Side-chain recognition between a minibinder and CtsR

Target, the transcriptional regulator CtsR from Bacillota: MARLSDIIEEFIKEMFNNNSNNNVIFIKRNELADQFRCAPSQINYVLTTRFTYEKGYLIESKRGGGGHIAIKQLEKDCFNNREEVINESIGDTITYHNASALLDHLHESEIISKRECEIMKMAVNDRSLASSENRNKVRADILKGMIMIILS

Starting minibinder, 89 residues: SPPPGTPEAIGNAIHLIIMDGRLQFLNALVALYQKYHGDNEAVKPYIEEMKALIKKMKEAAKKVDYKEFKRLEKEFQKVKAKFEEELAQ

Folding the sequences together gives this model.
Amino acid sequence: MARLSDIIEEFIKEMFNNNSNNNVIFIKRNELADQFRCAPSQINYVLTTRFTYEKGYLIESKRGGGGHIAIKQLEKDCFNNREEVINESIGDTITYHNASALLDHLHESEIISKRECEIMKMAVNDRSLASSENRNKVRADILKGMIMIILS
Amino acid sequence: SPPPGTPEAIGNAIHLIIMDGRLQFLNALVALYQKYHGDNEAVKPYIEEMKALIKKMKEAAKKVDYKEFKRLEKEFQKVKAKFEEELAQ
């Protein structure tokens, strides 16, 4: 009788039911393990046995597997468009002035640390991009990638 | 609403993504608390308080008020801690 595994499975299914606009949910494995006071291996067990492709799920894990997990529900014709929202919001080009202001804003709202903010500014400043013929486009592309990692 | 493509508009999009994910998690959690502990009179007031906080967090998300959303989540975590302490007794 795997009561904890059943409860974890029910929780994950409830995340889909309570927010019907998306057929994708995002979970931090460690947050889930902390909430249910179990090892991350128990979470992995539930994901690999209860949320399989045959049962209509696709699991995407980023950066190895200690962090965020996306669970997609294949039988619904919806998708999470986080990447599309970010890509459209930033657009094809961005100036350093606007990129640095965004990064300062993310730091002020505690989404990124001061050190992360400084590294990201260095990565996209004009000096770093000096060899590019299209700095504002390259800056936008880099920023999009960094933001997706932050949200993962 | 800020003009598209500005740092403010991009920041709002990011804030909305984060708030939506948090609400998804917290809503599911309170649904489980209600299901498994809703008949426990000792914790029932905490469950009701958590539900009320989620409603306020949803209103903050509609206004794209990330600062208020975070403040309300801190209050939610305090009530959740009291719920867990009472449940452990």

The starting site had two parts, both met by the binder's first helix. Binder residues Pro7, Ile10, Ile14, Ile17 and Ile18 lay on a largely hydrophobic helical surface that included the target's Ile86, Leu102, Leu106, Ile147 and Leu151. Farther along, binder Phe25, Ala28 and Leu32 gathered around the target's Phe11. All structures and binding effects described here, however plausible, were computed rather than measured.

1. I17A with K80A reduced predicted binding relative to the start. In the first helix, binder Ile17 had touched the target's Arg82, Val85, Ile86 and Leu151, whereas alanine reached only Arg82. In the third helix, removing Lys80 cost a hydrogen bond to target Gln35. Either loss could have been responsible.

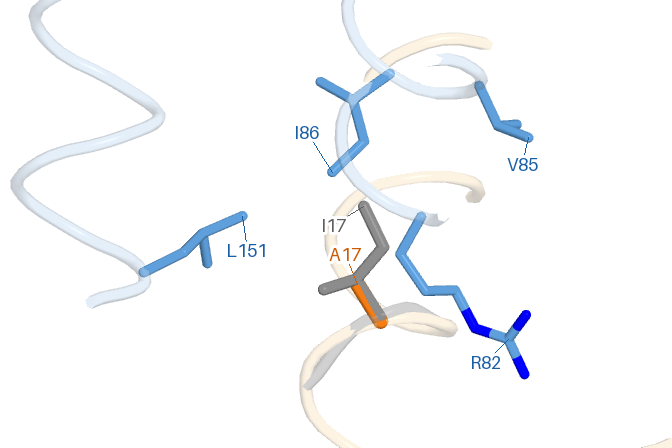
I17A beside target Arg82, Val85, Ile86 and Leu151, with the old side chain in gray, the new in orange and target residues in blue. Each close-up shows one of several predicted models, with close polar atoms joined by dashes; the description keeps to bonds found in a majority of the models.

2. The variant with I14F and A28Q scored below the starting design. Binder Phe14 kept isoleucine's contacts with target Leu106 and Ile147 and added Ile86, Ser89 and Leu151, but Gln28 lost alanine's place against target Phe11, Glu14 and Met15. The binder shifted, suggesting that at least one larger side chain did not fit the original arrangement.

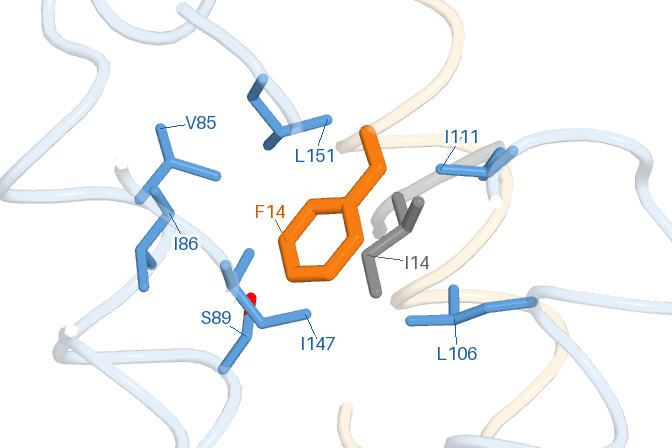
I14F among target Ile86, Ser89, Leu106, Ile147 and Leu151.

3. A28F alone was predicted to boost binding, and this variant became the best design so far. Binder position 28 left the target's Phe11, Glu14 and Met15 for Leu58, Ile59, Glu60, Ala70 and Lys72 on its strands. The broad ring probably buried enough nonpolar surface there to outweigh the lost contacts, among them a salt bridge from binder Arg22 to target Glu31.

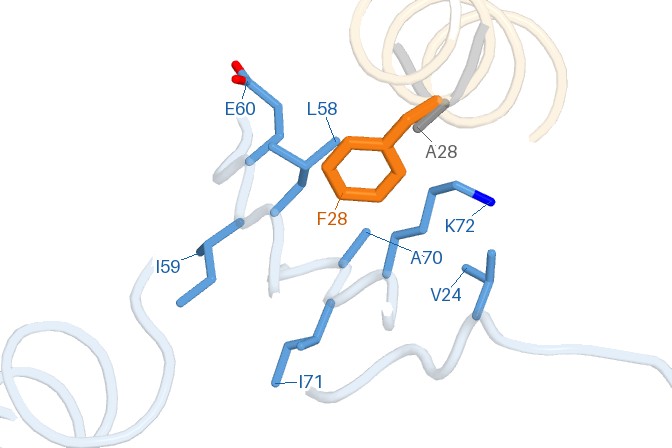
A28F with target Leu58, Ile59, Glu60, Ala70 and Lys72, the old binder superimposed on the new pose.

4. With I17L and F25M, predicted affinity increased, and both swaps were carried forward. Binder Leu17 kept target Arg82, Val85 and Ile86 but gave up Leu151, while Met25 rested on target Leu58 as phenylalanine had. These contacts did not explain the gain, and neither swap was tested alone.

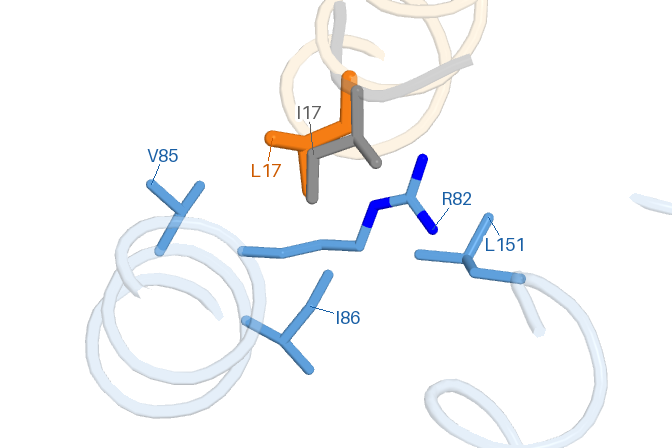
I17L beside target Arg82, Val85, Ile86 and Leu151.

5. Y36M left predicted binding about unchanged and was not kept. Late in the binder's first helix, tyrosine had leaned on target Phe26, while methionine met Lys62 and His68. One modest patch of contact apparently replaced another.

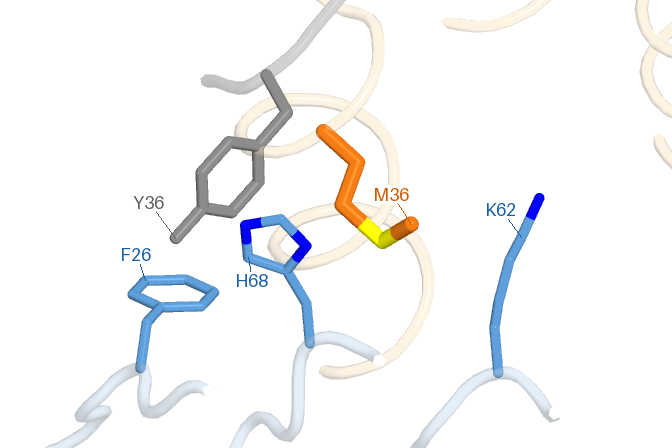
Y36M near target Phe26, Lys62 and His68.

6. G11Y was predicted to diminish binding. Binder Gly11 had only grazed target Leu102 and His105. Tyrosine settled against His105, which lost its contact with binder His15. The rigid ring may have been too bulky where the two helices approached each other.

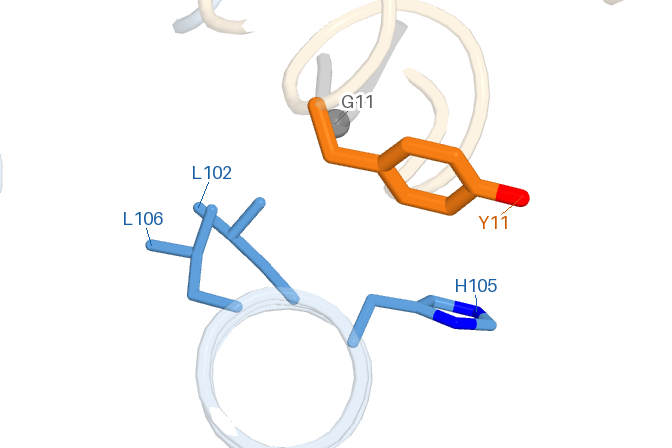
G11Y facing target Leu102, His105 and Leu106.

7. L17F with F28V greatly reduced predicted binding. Binder Phe28 had spanned target Val24, Leu58, Ala70, Ile71 and Lys72, but valine reached just Leu58 and Leu74. Binder Phe17 exchanged target Val85 for Phe79 and Leu151. The binder moved, and its Met25, Leu29 and Leu32 lost contacts with the strands. Valine was plausibly too small to hold that region, although the new ring at 17 may also have contributed.

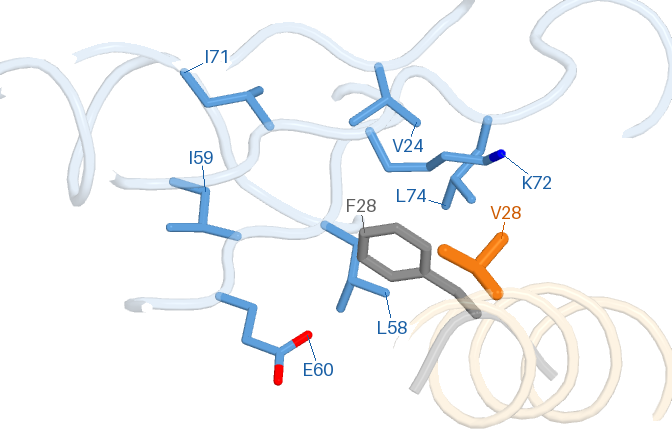
F28V with target Val24, Leu58, Ile71, Lys72 and Leu74.

8. Pairing L17F with K70E gave a variant that scored far below the best design so far. Binder Phe17 touched the same target residues as leucine. In the third helix, Lys70 had formed a salt bridge with target Glu110 and a hydrogen bond to the backbone of Ser109, whereas glutamate put a negative charge beside Glu110. Repulsion was a likely cost, but could not be separated from the effect of Phe17.

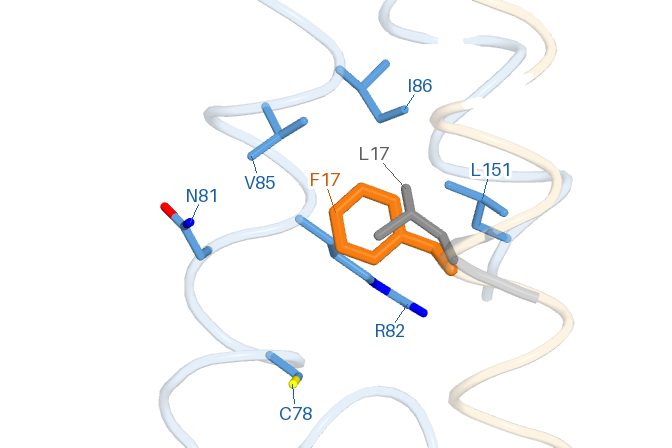
L17F beside target Arg82, Val85 and Ile86.

9. After H15A and I18P, predicted affinity decreased. Binder His15 had lain against target His105 and hydrogen-bonded to Ser109, while alanine touched Ile111 instead. Binder Pro18 retained target Leu151 but lost Ile111. Proline also lacks a backbone amide hydrogen and may have strained the first helix.

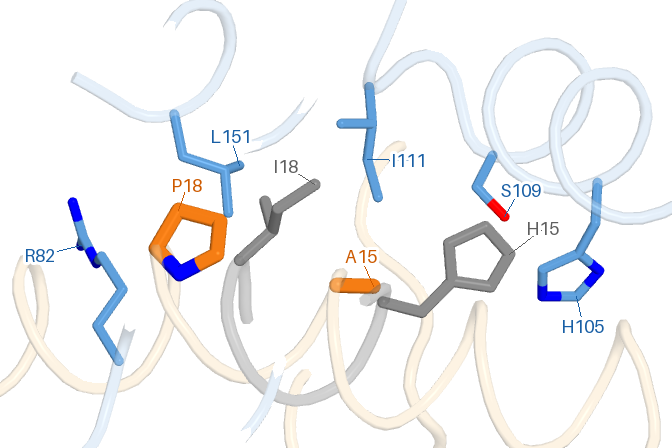
H15A and I18P with target His105, Ser109, Ile111 and Leu151.

10. I14K and F28H together sharply reduced predicted binding. The complex could not be modelled reliably, so the new contacts were unknown. Binder Ile14 had faced target Leu106 and Ile147, and Phe28 had covered the strands. Putting a charge and a polar ring at these hydrophobic positions probably made their burial unfavorable.

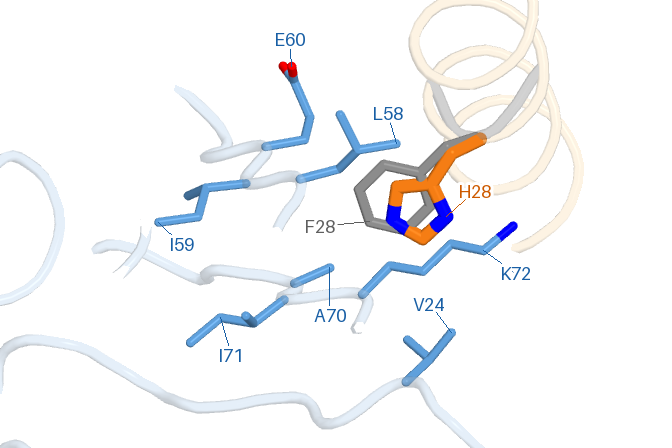
F28H near target Leu58, Ala70 and Lys72, the variant superimposed on the earlier design's pose.

11. P4R with M25Y improved predicted binding, and both swaps entered the best design so far. Binder position 4, in a loop, made no lasting target contact before or after. Tyr25 replaced methionine's packing against target Leu58 with a hydrogen bond to Glu60. Binder Ile14 also gained target Ile86, Leu17 gained target Asn80, and Gln24 bonded to the backbone of target Cys78. The contacts pointed toward tyrosine, but its effect was not isolated.

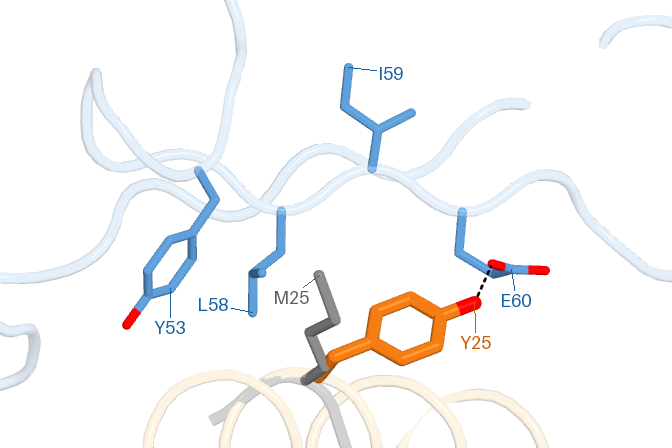
M25Y beside target Tyr53, Leu58, Ile59 and Glu60.

12. The combination of G11L and F28A scored below the best design so far. Binder Leu11 packed against target Leu102 and His105, which glycine had scarcely reached. Position 28, now alanine, left the strands for target Phe11, Glu14 and Met15 as the pose changed. Losing the ring seemed the likelier cause.

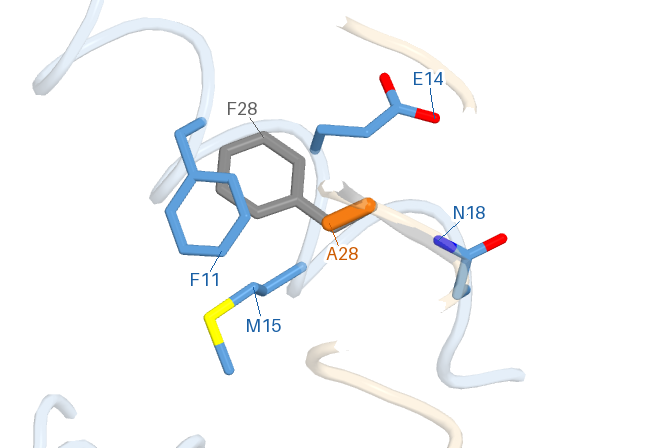
F28A with target Phe11, Glu14, Met15 and Asn18, the old binder superimposed on the new pose.

13. When G11L came with L17I, predicted binding was essentially unchanged, and neither was kept. Binder Leu11 touched target His105, and Ile17 traded target Asn80 for Leu151. Binder His15 lost target His105, as it had with G11Y, so that loss alone was unlikely to explain the tyrosine result. The salt bridge from binder Lys70 to target Glu110 also disappeared without a net penalty.

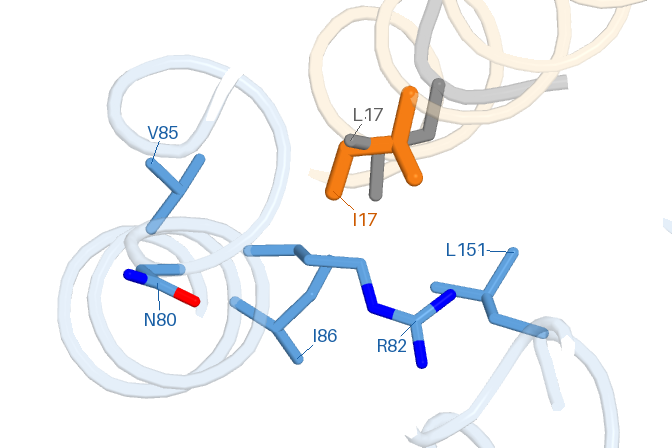
L17I among target Asn80, Arg82, Val85, Ile86 and Leu151.

14. L32A with Y33K scored about level with the best design so far, which was retained. Shortening binder Leu32 preserved contact with target Glu60 but lost Ala70. Binder Lys33 formed a salt bridge to Glu60 where tyrosine had had no stable partner, while binder Tyr25 lost its hydrogen bond to that glutamate. Gains and losses may have cancelled.

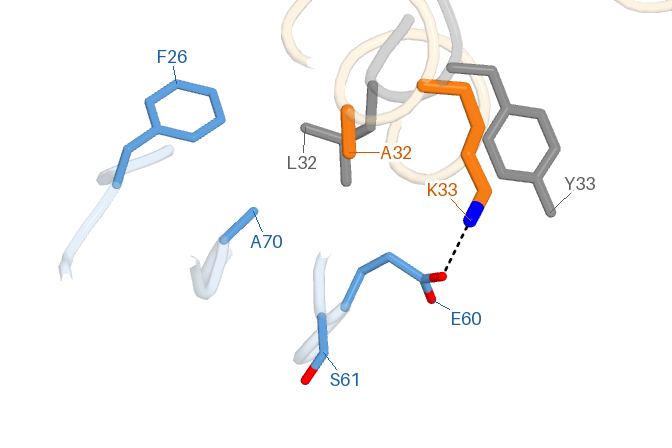
L32A and Y33K near target Phe26, Glu60, Ser61 and Ala70.

15. I14V and L17I made no appreciable difference to predicted affinity and were not carried forward. Binder Val14 held target Leu106 but lost Ile86 and Ile147, while Ile17 exchanged target Asn80 and Val85 for Leu151. This helical surface appeared to tolerate small changes among branched aliphatic side chains.

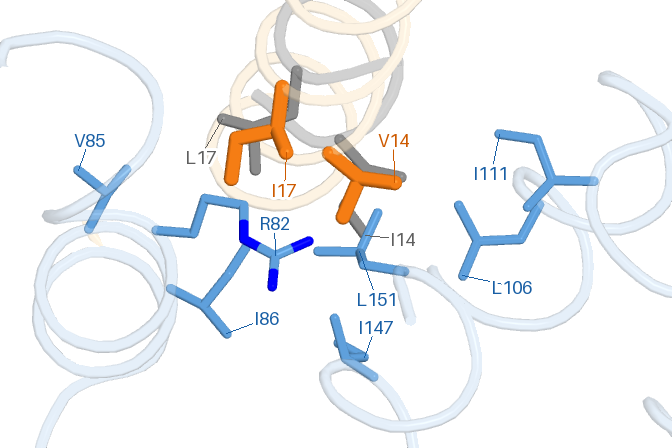
L17I and I14V with target Arg82, Ile86, Leu106, Ile147 and Leu151.

16. With H15L and Y36E, predicted binding stayed about the same, and neither swap was adopted. Binder Leu15 touched target Ile111 in place of histidine's contacts with His105 and Ser109. Binder Glu36 turned tyrosine's packing against target Lys62 into a salt bridge. Polar groups must shed water to pair, which may be why these exchanges had little net effect.

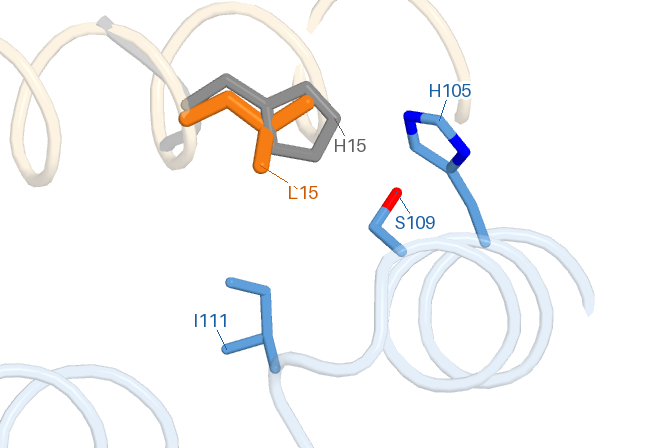
H15L beside target His105, Ser109 and Ile111.

17. F28A on its own was predicted to diminish binding greatly. Binder position 28 again abandoned target Leu58, Ile59, Glu60, Ala70 and Lys72 for Phe11, Glu14 and Met15. The pose changed, restoring the salt bridge from binder Arg22 to target Glu31 and breaking the bond from binder Gln24 to target Cys78. This single swap supported the ring's role as an anchor on the strands. Why the loss was milder alongside G11L remained uncertain.

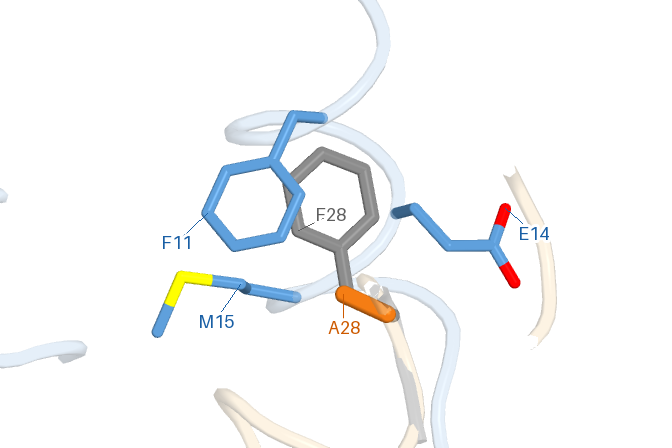
F28A with target Phe11, Glu14 and Met15, the old binder superimposed on the new pose.

The best design overall was variant 11, whose predicted binding was far better than that of the start and whose interface was modelled with confidence. Its net swaps were P4R, I17L, F25Y and A28F.

Final sequence: SPPRGTPEAIGNAIHLLIMDGRLQYLNFLVALYQKYHGDNEAVKPYIEEMKALIKKMKEAAKKVDYKEFKRLEKEFQKVKAKFEEELAQ

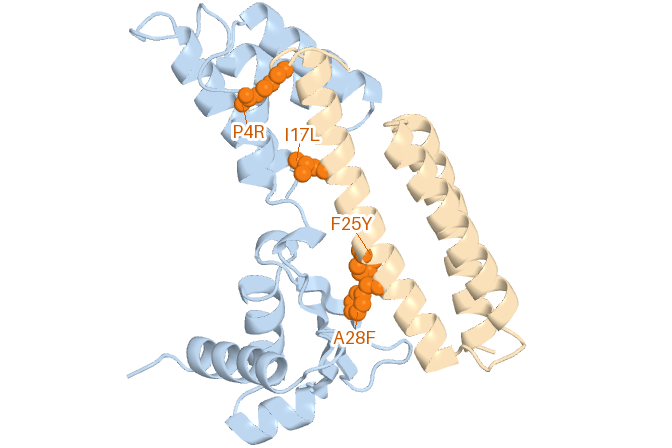
The final complex, with the target in pale blue, the binder in pale orange and side chains that differ from the start as orange spheres.

Against CtsR, the predictions favored a long helix joining the target's hydrophobic helical surface to its strands. The clearest preference was for phenylalanine at binder position 28, over target Leu58, Ala70 and Lys72. The helical surface suited branched aliphatic side chains at binder positions 14 and 17, flanked by Pro7, Ile10 and Ile18. Around this core, the favored design placed its Tyr25 by target Glu60, its Gln24 by target Cys78 and its Lys70 by target Glu110. Binder positions 15, 32, 33 and 36 accepted some substitution.

The predictions disfavored alanine at binder position 28 and tyrosine at 11. On the weaker evidence of paired swaps, they also argued against valine or polar residues at 28, lysine or phenylalanine at 14, alanine or phenylalanine at 17, proline at 18 and a negative charge at 70.